Q: What surface of the target does the binder cover?

A: The target is a DUF1667 domain-containing protein from Eubacteriales, and the binder, a nanobody, lies along one of its strands and the loop that follows, where hydrophobic and charged side chains mix. All structures here are modelled, and every effect on binding is a computational judgment of the interface, not a measurement.

Q: The target sequence is: MEKKELICVGCPLGCVVNVELEEGVIKNISGYSCKRGVTYAQKEITNPARIVTSTIKVEGGEKPLVSVKTKQNVPKNSIFQCMDDIRNVVARAPITAGDVLIENVAETGVEVVATKDVGIDVGTST

The starting nanobody is: QVQLVESGGGLVQAEGSLRLSCLVSGDTFSKSYLGWYRQAPGKQREFVARITDHGTEIYADSVRGRFTISKDNSKKTLYLQMGSLQPEDTAVYYCRLSSSLDYWGQGTQVTVSS

The predicted pose of the binder on its target:
């Protein structure tokens, strides 16, 4: 059960609206004084969030890229920054699945983790 | 109680090298994620490099091939070897330890003259 507290800006009362969610679905809206509070909470919550999957560049690995994902949903409006952050780093092999490669992607507090192992490239000429 | 103390900063000419050190007190060093960040005047703090508890090294693309992160578990010291330095690398460099809590050092100034 996830809970969010919103301040409605749709009327001069400024009601505090409480929203309860389970797996991204609104389960309860309370604390409102009028229909504007319910409508505001529904619109604010319906901005979709997604797990972002991508690849990070790998240096010295048996593969040039490693598969990654965000550990939690990332807001839709942060996805472009998330992809930019992912493009702007390189990991050096070896990489173990579960390694946190980015700690706070797009300033969301969400981690980006490797989903596969990538071993060291033992056949590479230098 | 965890404390981080950076050293090794200074003034260096472009194309020069420096080695930063971060001495970490406390028992969490070997099982922690360790990293370097930097902040130039008037800019936000940016990621430079990080080493995971498994030893995986991650670098900002801007320092790729020029900087190397490493650690010595016996000395509880994190290192950043910086080569081919450019004036754009001028910043205060911060050591970071991530475990159950985030810890930051006080920073060391690196200045690269052209």
């Amino acid at each position: 059960m996830e809970k969010k507290e919103l301040i409605c800006v749709g009327c001069p009362l400024g009601c505090v609206v409480n929203v309860e969610l389970e797996e991204g679905v609104i389960k309860n809206i309370s604390g409102y004084s009028c229909k504007r509070g319910v409508t505001y909470a529904q619109k604010e919550i319906t901005n979709p969030a997604r797990i972002v999957t991508s690849t990070i560049k790998v240096e010295g690995g048996e593969k040039p890229l490693v598969s990654v994902k965000t550990k939690q949903n990332v807001p839709k409006n942060s996805i472009f920054q998330c992809m930019d952050d992912i493009r702007n780093v390189v990991a050096r092999a070896p990489i173990t699945a579960g390694d946190v490669l980015i700690e706070n992607v797009a300033e969301t507090g969400v981690e980006v983790v490797a989903t596969k192992d990538v071993g060291i490239d033992v056949g590479t000429s230098t | 109680q965890v404390q981080l103390v950076e050293s090794g900063g200074g003034l260096v000419q472009a194309e020069g090298s420096l080695r930063l050190s971060c001495l970490v007190s406390g028992d969490t060093f070997s099982k922690s994620y360790l990293g370097w960040y930097r902040q130039a005047p008037g800019k936000q703090r940016e990621f430079v490099a990080r080493i995971t508890d498994h030893g995986t090294e991650i670098y900002a693309d801007s320092v790729r091939g020029r900087f190397t992160i490493s650690k010595d578990n016996s000395k509880k010291t994190l290192y950043l070897q910086m080569g081919s330095l450019q004036p754009e690398d001028t910043a205060v460099y911060y050591c970071r330890l991530s475990s159950s809590l985030d810890y930051w050092g006080q920073g060391t100034q690196v200045t690269v003259s052209s």

How do they meet?

A: Numbering runs sequentially along each chain, not by an antibody scheme. The binder's CDR2 pairs backbone to backbone with target V90 and R92 and reaches target D99 and E103, with support from the framework and other loops. Each variant is compared with its parent, the best design so far.

Q: Is the predicted effect of S98F on affinity positive, negative or null?

A: Negative. In CDR3, binder S98 only grazes target E103, whereas phenylalanine rests against it. Binder R64 also gains contact with target E59. Crowding a carboxylate with a nonpolar ring may cost more than these contacts return.

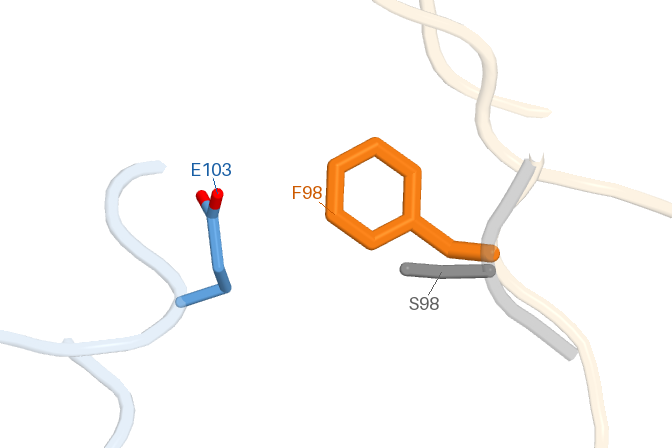
S98F beside target E103, with the old side chain gray, the new one orange and target residues blue. In every panel, a dashed line is a polar contact in that particular model; only those that persist from model to model count as bonds in the text.

Q: True or false: with T56I, the binder is predicted to bind less well than the parent.

A: True. In CDR2, binder T56 hydrogen-bonds to target D99 and the backbone of target P94. Isoleucine has no hydroxyl and merely leans on D99, and binder H54 loses its own bond to that aspartate. This small polar network appears to matter.

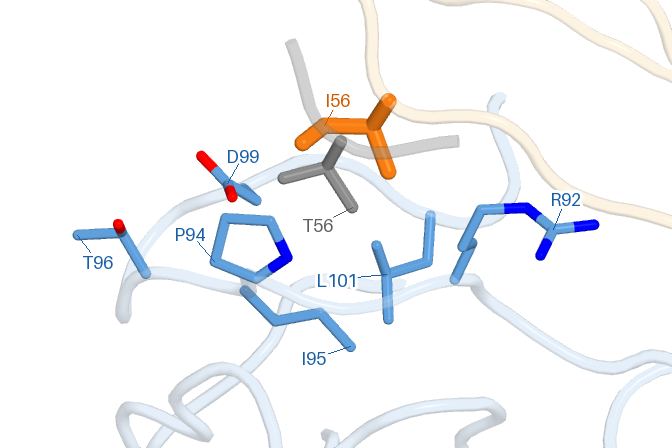
T56I near target P94, T96 and D99.

Q: How would Y59N change the modelled engagement with the target?

A: It weakens engagement. The backbone hydrogen bond from this CDR2 position to target V90 survives, so the contacts do not explain the loss. The tyrosine ring may help support the paired strand.

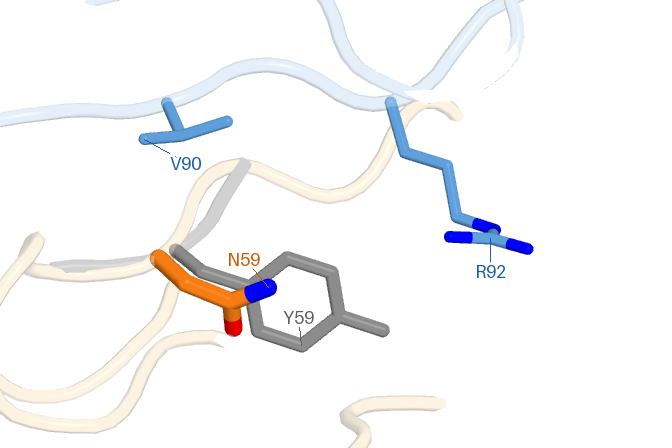
Y59N beside target V90 and R92.

Q: Is Y33A expected to raise affinity, lower it or leave it alone?

A: Raise it, so Y33A joins the parent. The CDR1 tyrosine lies against target V100, while alanine gives that up and just brushes target E103. Removing bulk may let neighbouring binder residues settle more comfortably.

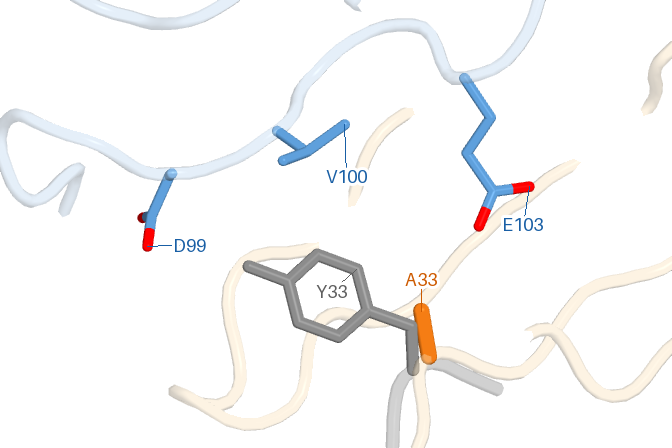
Y33A near target D99, V100 and E103.

Q: True or false: E57K reduces predicted binding.

A: True. In CDR2, binder E57 lies along target R92 and forms a salt bridge with it. Lysine keeps the backbone pairing but puts two positive charges together. That repulsion probably outweighs new contacts from binder H54 to target D99 and binder R64 to target E59.

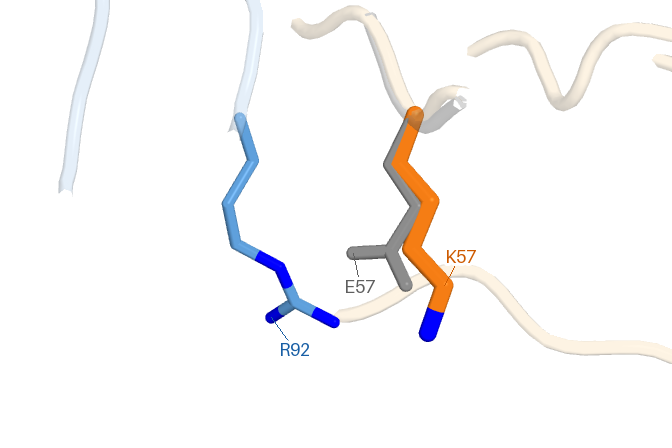
E57K beside target R92.

Q: What does Y59K do to engagement in the model?

A: It weakens it. Lysine keeps the backbone bond to target V90 and even adds a salt bridge to target E59. As with asparagine, losing the ring may be the real cost.

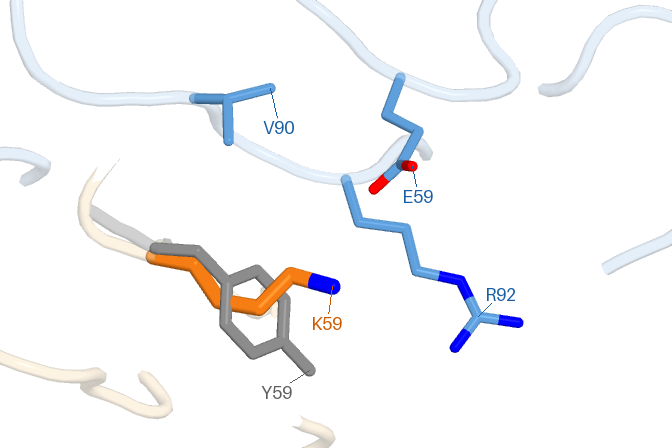
Y59K near target E59, V90 and R92.

Q: Is the computed effect of R50Y with I58Y positive, negative or null?

A: Strongly negative, with no reliable bound arrangement. In the parent's CDR2, R50 bonds to the backbone of target V100 and L101 and forms a salt bridge with target E103, while I58 nestles against target V89, A91 and L101. Lost charge or excess bulk could be responsible, and the two substitutions cannot be separated.

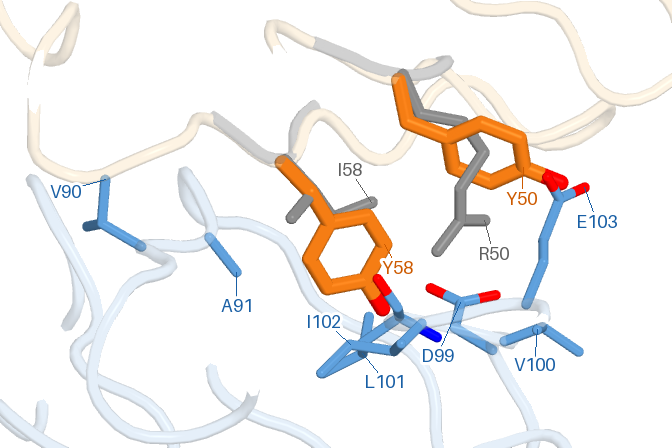
R50Y and I58Y laid onto the parent's pose, near target A91, V100, L101 and E103.

Q: True or false: R50M alone is expected to bind less well than the parent.

A: True. Methionine still touches target L101 and E103, but makes neither the backbone hydrogen bonds nor the salt bridge. A long side chain seems insufficient without arginine's charged, hydrogen-bonding tip.

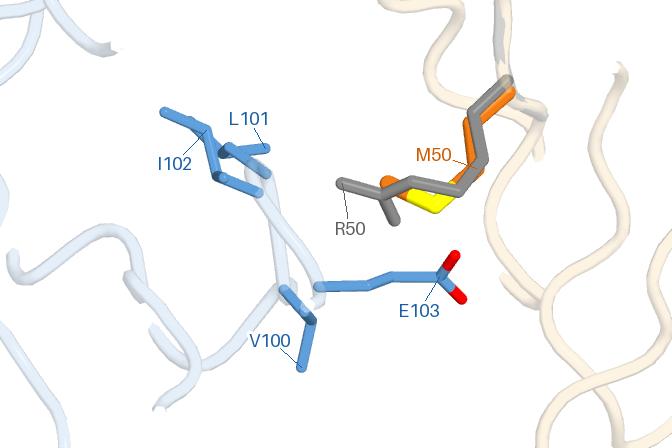
R50M beside target V100, L101 and E103.

Q: How would I58T change predicted engagement?

A: It weakens it. Threonine keeps contact with target V89 but loses A91 and L101. Its hydroxyl is probably a poor match for this hydrophobic patch.

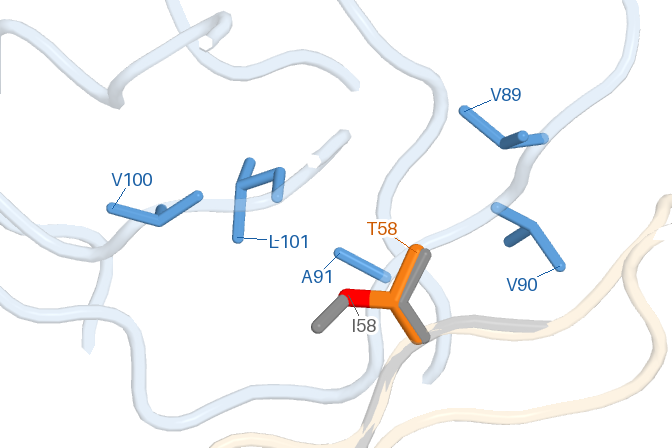
I58T facing target V89, A91 and L101.

Q: Which way does H54Y with I58F move predicted affinity?

A: Sharply down, and the model finds no convincing placement. The pair replaces binder H54, a CDR2 hydrogen-bond partner of target D99, and again puts a ring at binder position 58. That ring may be too large for the patch, though neither substitution is isolated.

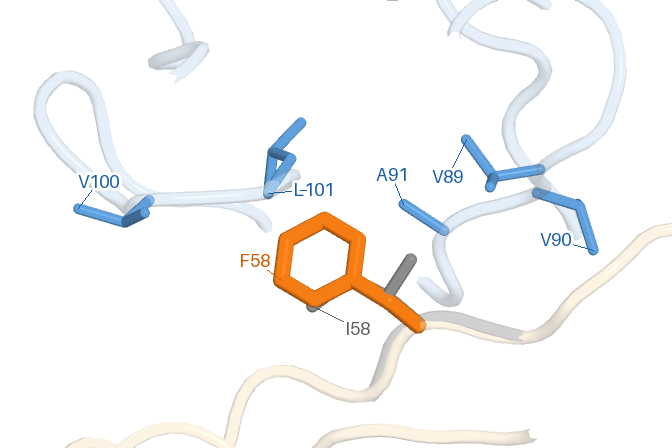
I58F laid onto the parent's pose, near target V89, A91 and L101.

Q: True or false: S98D with D102P makes predicted binding worse.

A: False; it improves, and both CDR3 substitutions are carried forward. Binder S98, which hydrogen-bonds to target E103 in this parent, becomes a like charge near it, and binder position 102 has no lasting target contact before or after. Framework Y37 does gain contact with target E103, but the contacts hardly explain the improvement. Proline might stiffen the loop, though neither substitution can take the credit alone.

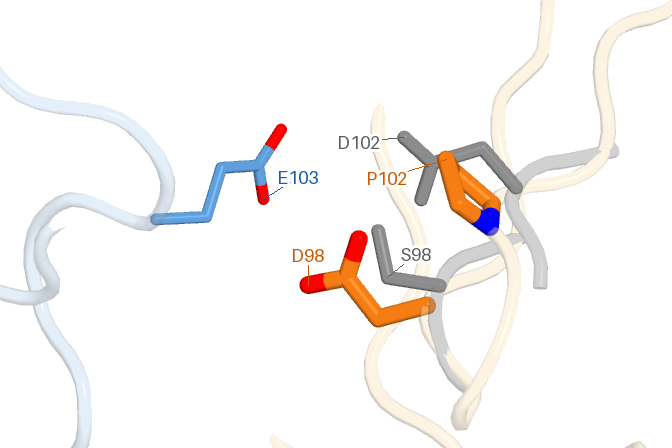
S98D and D102P, shown with target E103.

Q: How would A33M alter the modelled engagement?

A: It weakens it. Methionine reaches target V100 and E103, where alanine has no steady contact. However, binder Y37 loses its packing against E103, and binder R50 shifts its backbone bond from target V100 to L101. As with tyrosine, bulk here seems to hinder the neighbours.

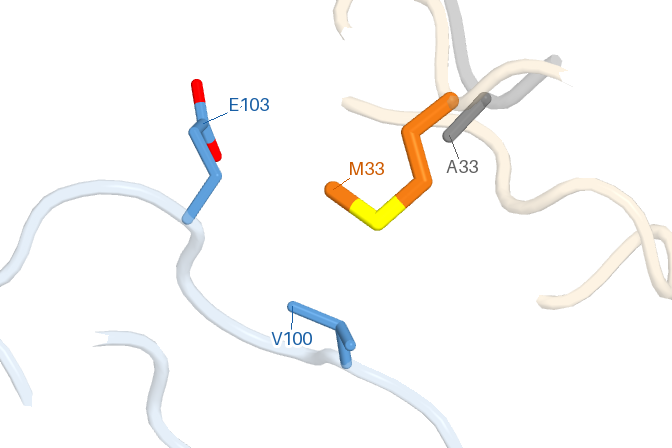
A33M beside target V100 and E103.

Q: Is the predicted effect of Y59F positive, negative or null?

A: About null, so the parent keeps tyrosine. The backbone bond to target V90 persists. Taken with the asparagine and lysine variants, this suggests that the ring matters and its hydroxyl is dispensable.

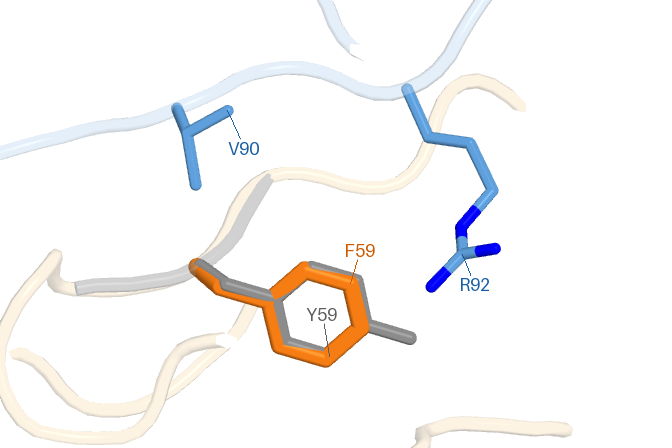
Y59F beside target V90 and R92.

Q: True or false: R50Q with T52N is predicted to bind less well than the parent.

A: True, by a wide margin. Glutamine still touches target E103 but loses the salt bridge and the bond to the target V100 backbone. Binder position 52, in CDR2, only skims target D99 and V100 either way. Binder A33 gains contact with E103, but Y37 lets go of it, and binder T56 loses its bond to target P94. Given R50M, losing arginine probably contributes, although T52N may too.

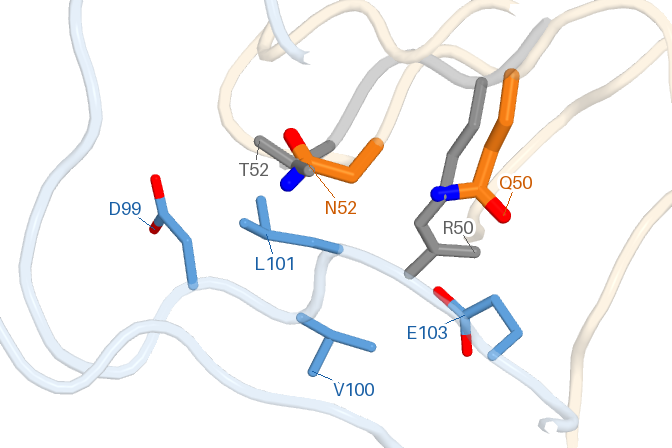
R50Q and T52N near target D99, V100 and E103.

Q: How would T56W with Y59I change computed engagement?

A: It weakens it greatly, leaving no trustworthy complex. Tryptophan replaces the small hydroxyl-bearing residue that links target P94 and D99, and isoleucine removes the ring at binder position 59. Either could hurt, and their shares are unknown.

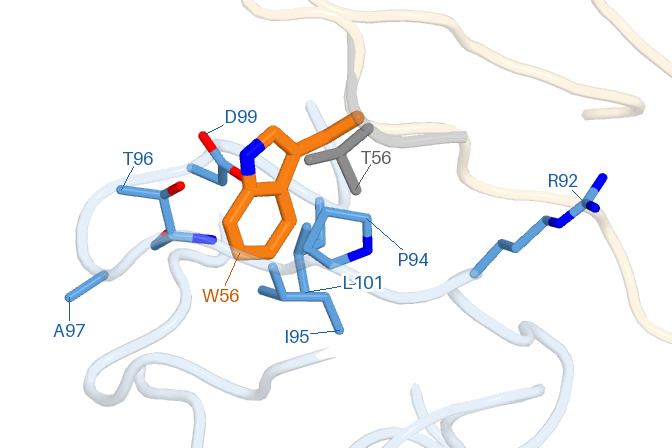
T56W laid onto the parent's pose, near target P94, T96 and D99.

Q: Is T56N expected to help affinity, harm it or do nothing?

A: Harm it severely. Asparagine keeps the hydrogen bonds to target P94 and D99 and presses against D99. Binder R50 gains contacts with target L101 and I102, but binder H54 loses its bond to D99 and Y37 its packing on target E103. These shifts do not readily explain so large a drop. Since isoleucine also disrupts the H54 bond, the site may need both threonine's shape and its hydroxyl.

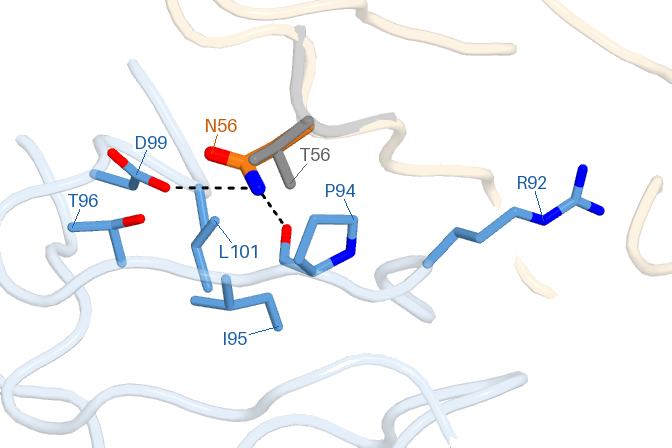
T56N near target P94, T96 and D99.

Q: True or false: T56K with R96F lowers predicted binding.

A: True, drastically, and no dependable docking emerges. The pair removes the threonine that bonds to target P94 and D99, along with the CDR3 arginine that forms a salt bridge with target E103. Disturbing both acidic sites is a plausible cause, but the blame cannot be divided.

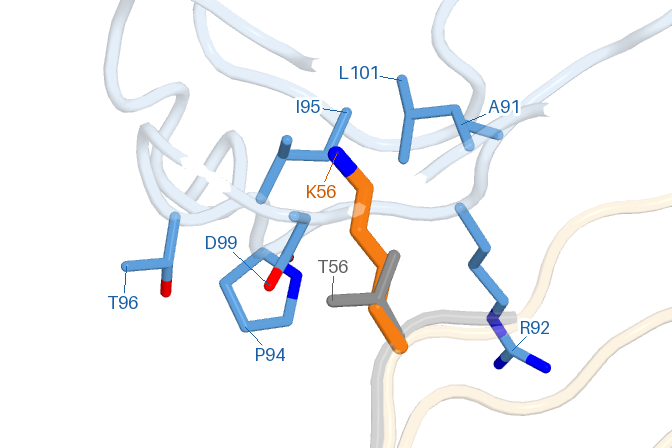
T56K laid onto the parent's pose, near target P94, T96 and D99.

Q: What do D53S and H54K together do to modelled engagement?

A: They weaken it. Binder position 53, in CDR2, has no steady target contact either way. Lysine at 54 loses histidine's hydrogen bond and only brushes target T96 and D99, while binder Y37 loses its packing on target E103. A flexible positive charge may be no replacement for a well-placed bond, though D53S could contribute.

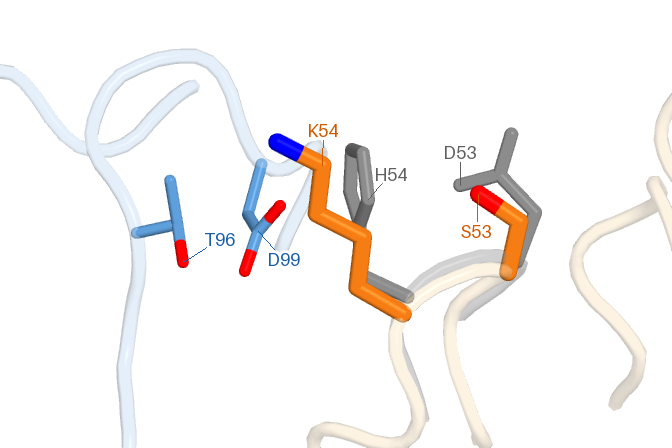
D53S and H54K near target T96 and D99.

Q: Is the predicted effect of I58V positive, negative or null?

A: Positive, and it is kept. Valine touches target V89, A91 and L101 just as isoleucine does, so the contacts do not explain the gain. It may fit with less strain while staying nonpolar, unlike the similarly sized threonine.

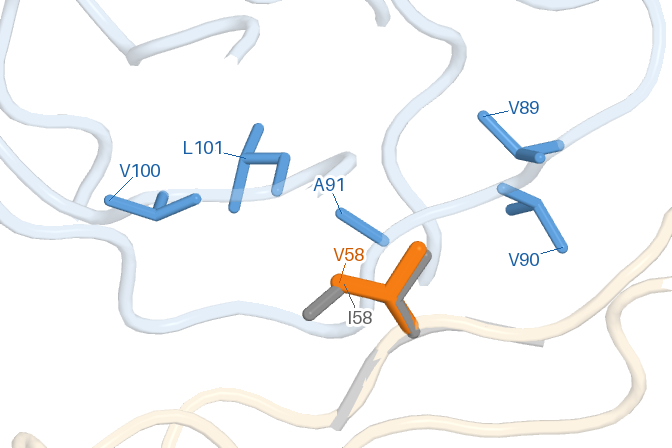
I58V facing target V89, A91 and L101.

Q: Which design comes out best?

A: The one carrying Y33A, I58V, S98D and D102P. It has a confidently modelled interface and is predicted to bind far better than the starting nanobody.

Its sequence is: QVQLVESGGGLVQAEGSLRLSCLVSGDTFSKSALGWYRQAPGKQREFVARITDHGTEVYADSVRGRFTISKDNSKKTLYLQMGSLQPEDTAVYYCRLDSSLPYWGQGTQVTVSS

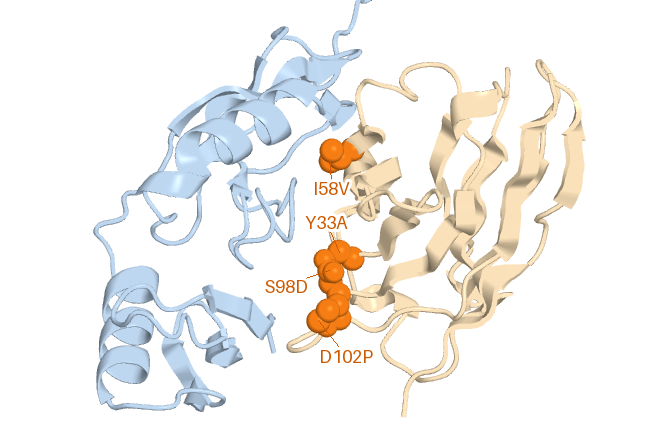
The final complex, with the target pale blue, the binder pale orange and side chains that differ from the start as orange spheres.

Q: What does this target want from a binder?

A: The predictions favor backbone pairing with target V90 and R92, with an acidic residue at binder position 57, an aromatic ring at 59, and a compact hydrophobic residue at 58 against target V89, A91 and L101. They favor threonine at binder 56, and probably histidine at 54, for target D99, and arginine at binder 50 for target E103 and the nearby backbone. Binder Y37 and R96 also hold E103, while framework F47, D61 and R64 cover the start of the target strand, though none is tested alone. S98D and D102P are supported only as a pair.

The predictions argue against bulk at binder position 33, phenylalanine at 98, positive charge facing target R92, and a polar residue or possibly a ring at binder 58. Extra contacts bring no predicted benefit when they disturb the bonds around target D99 and E103.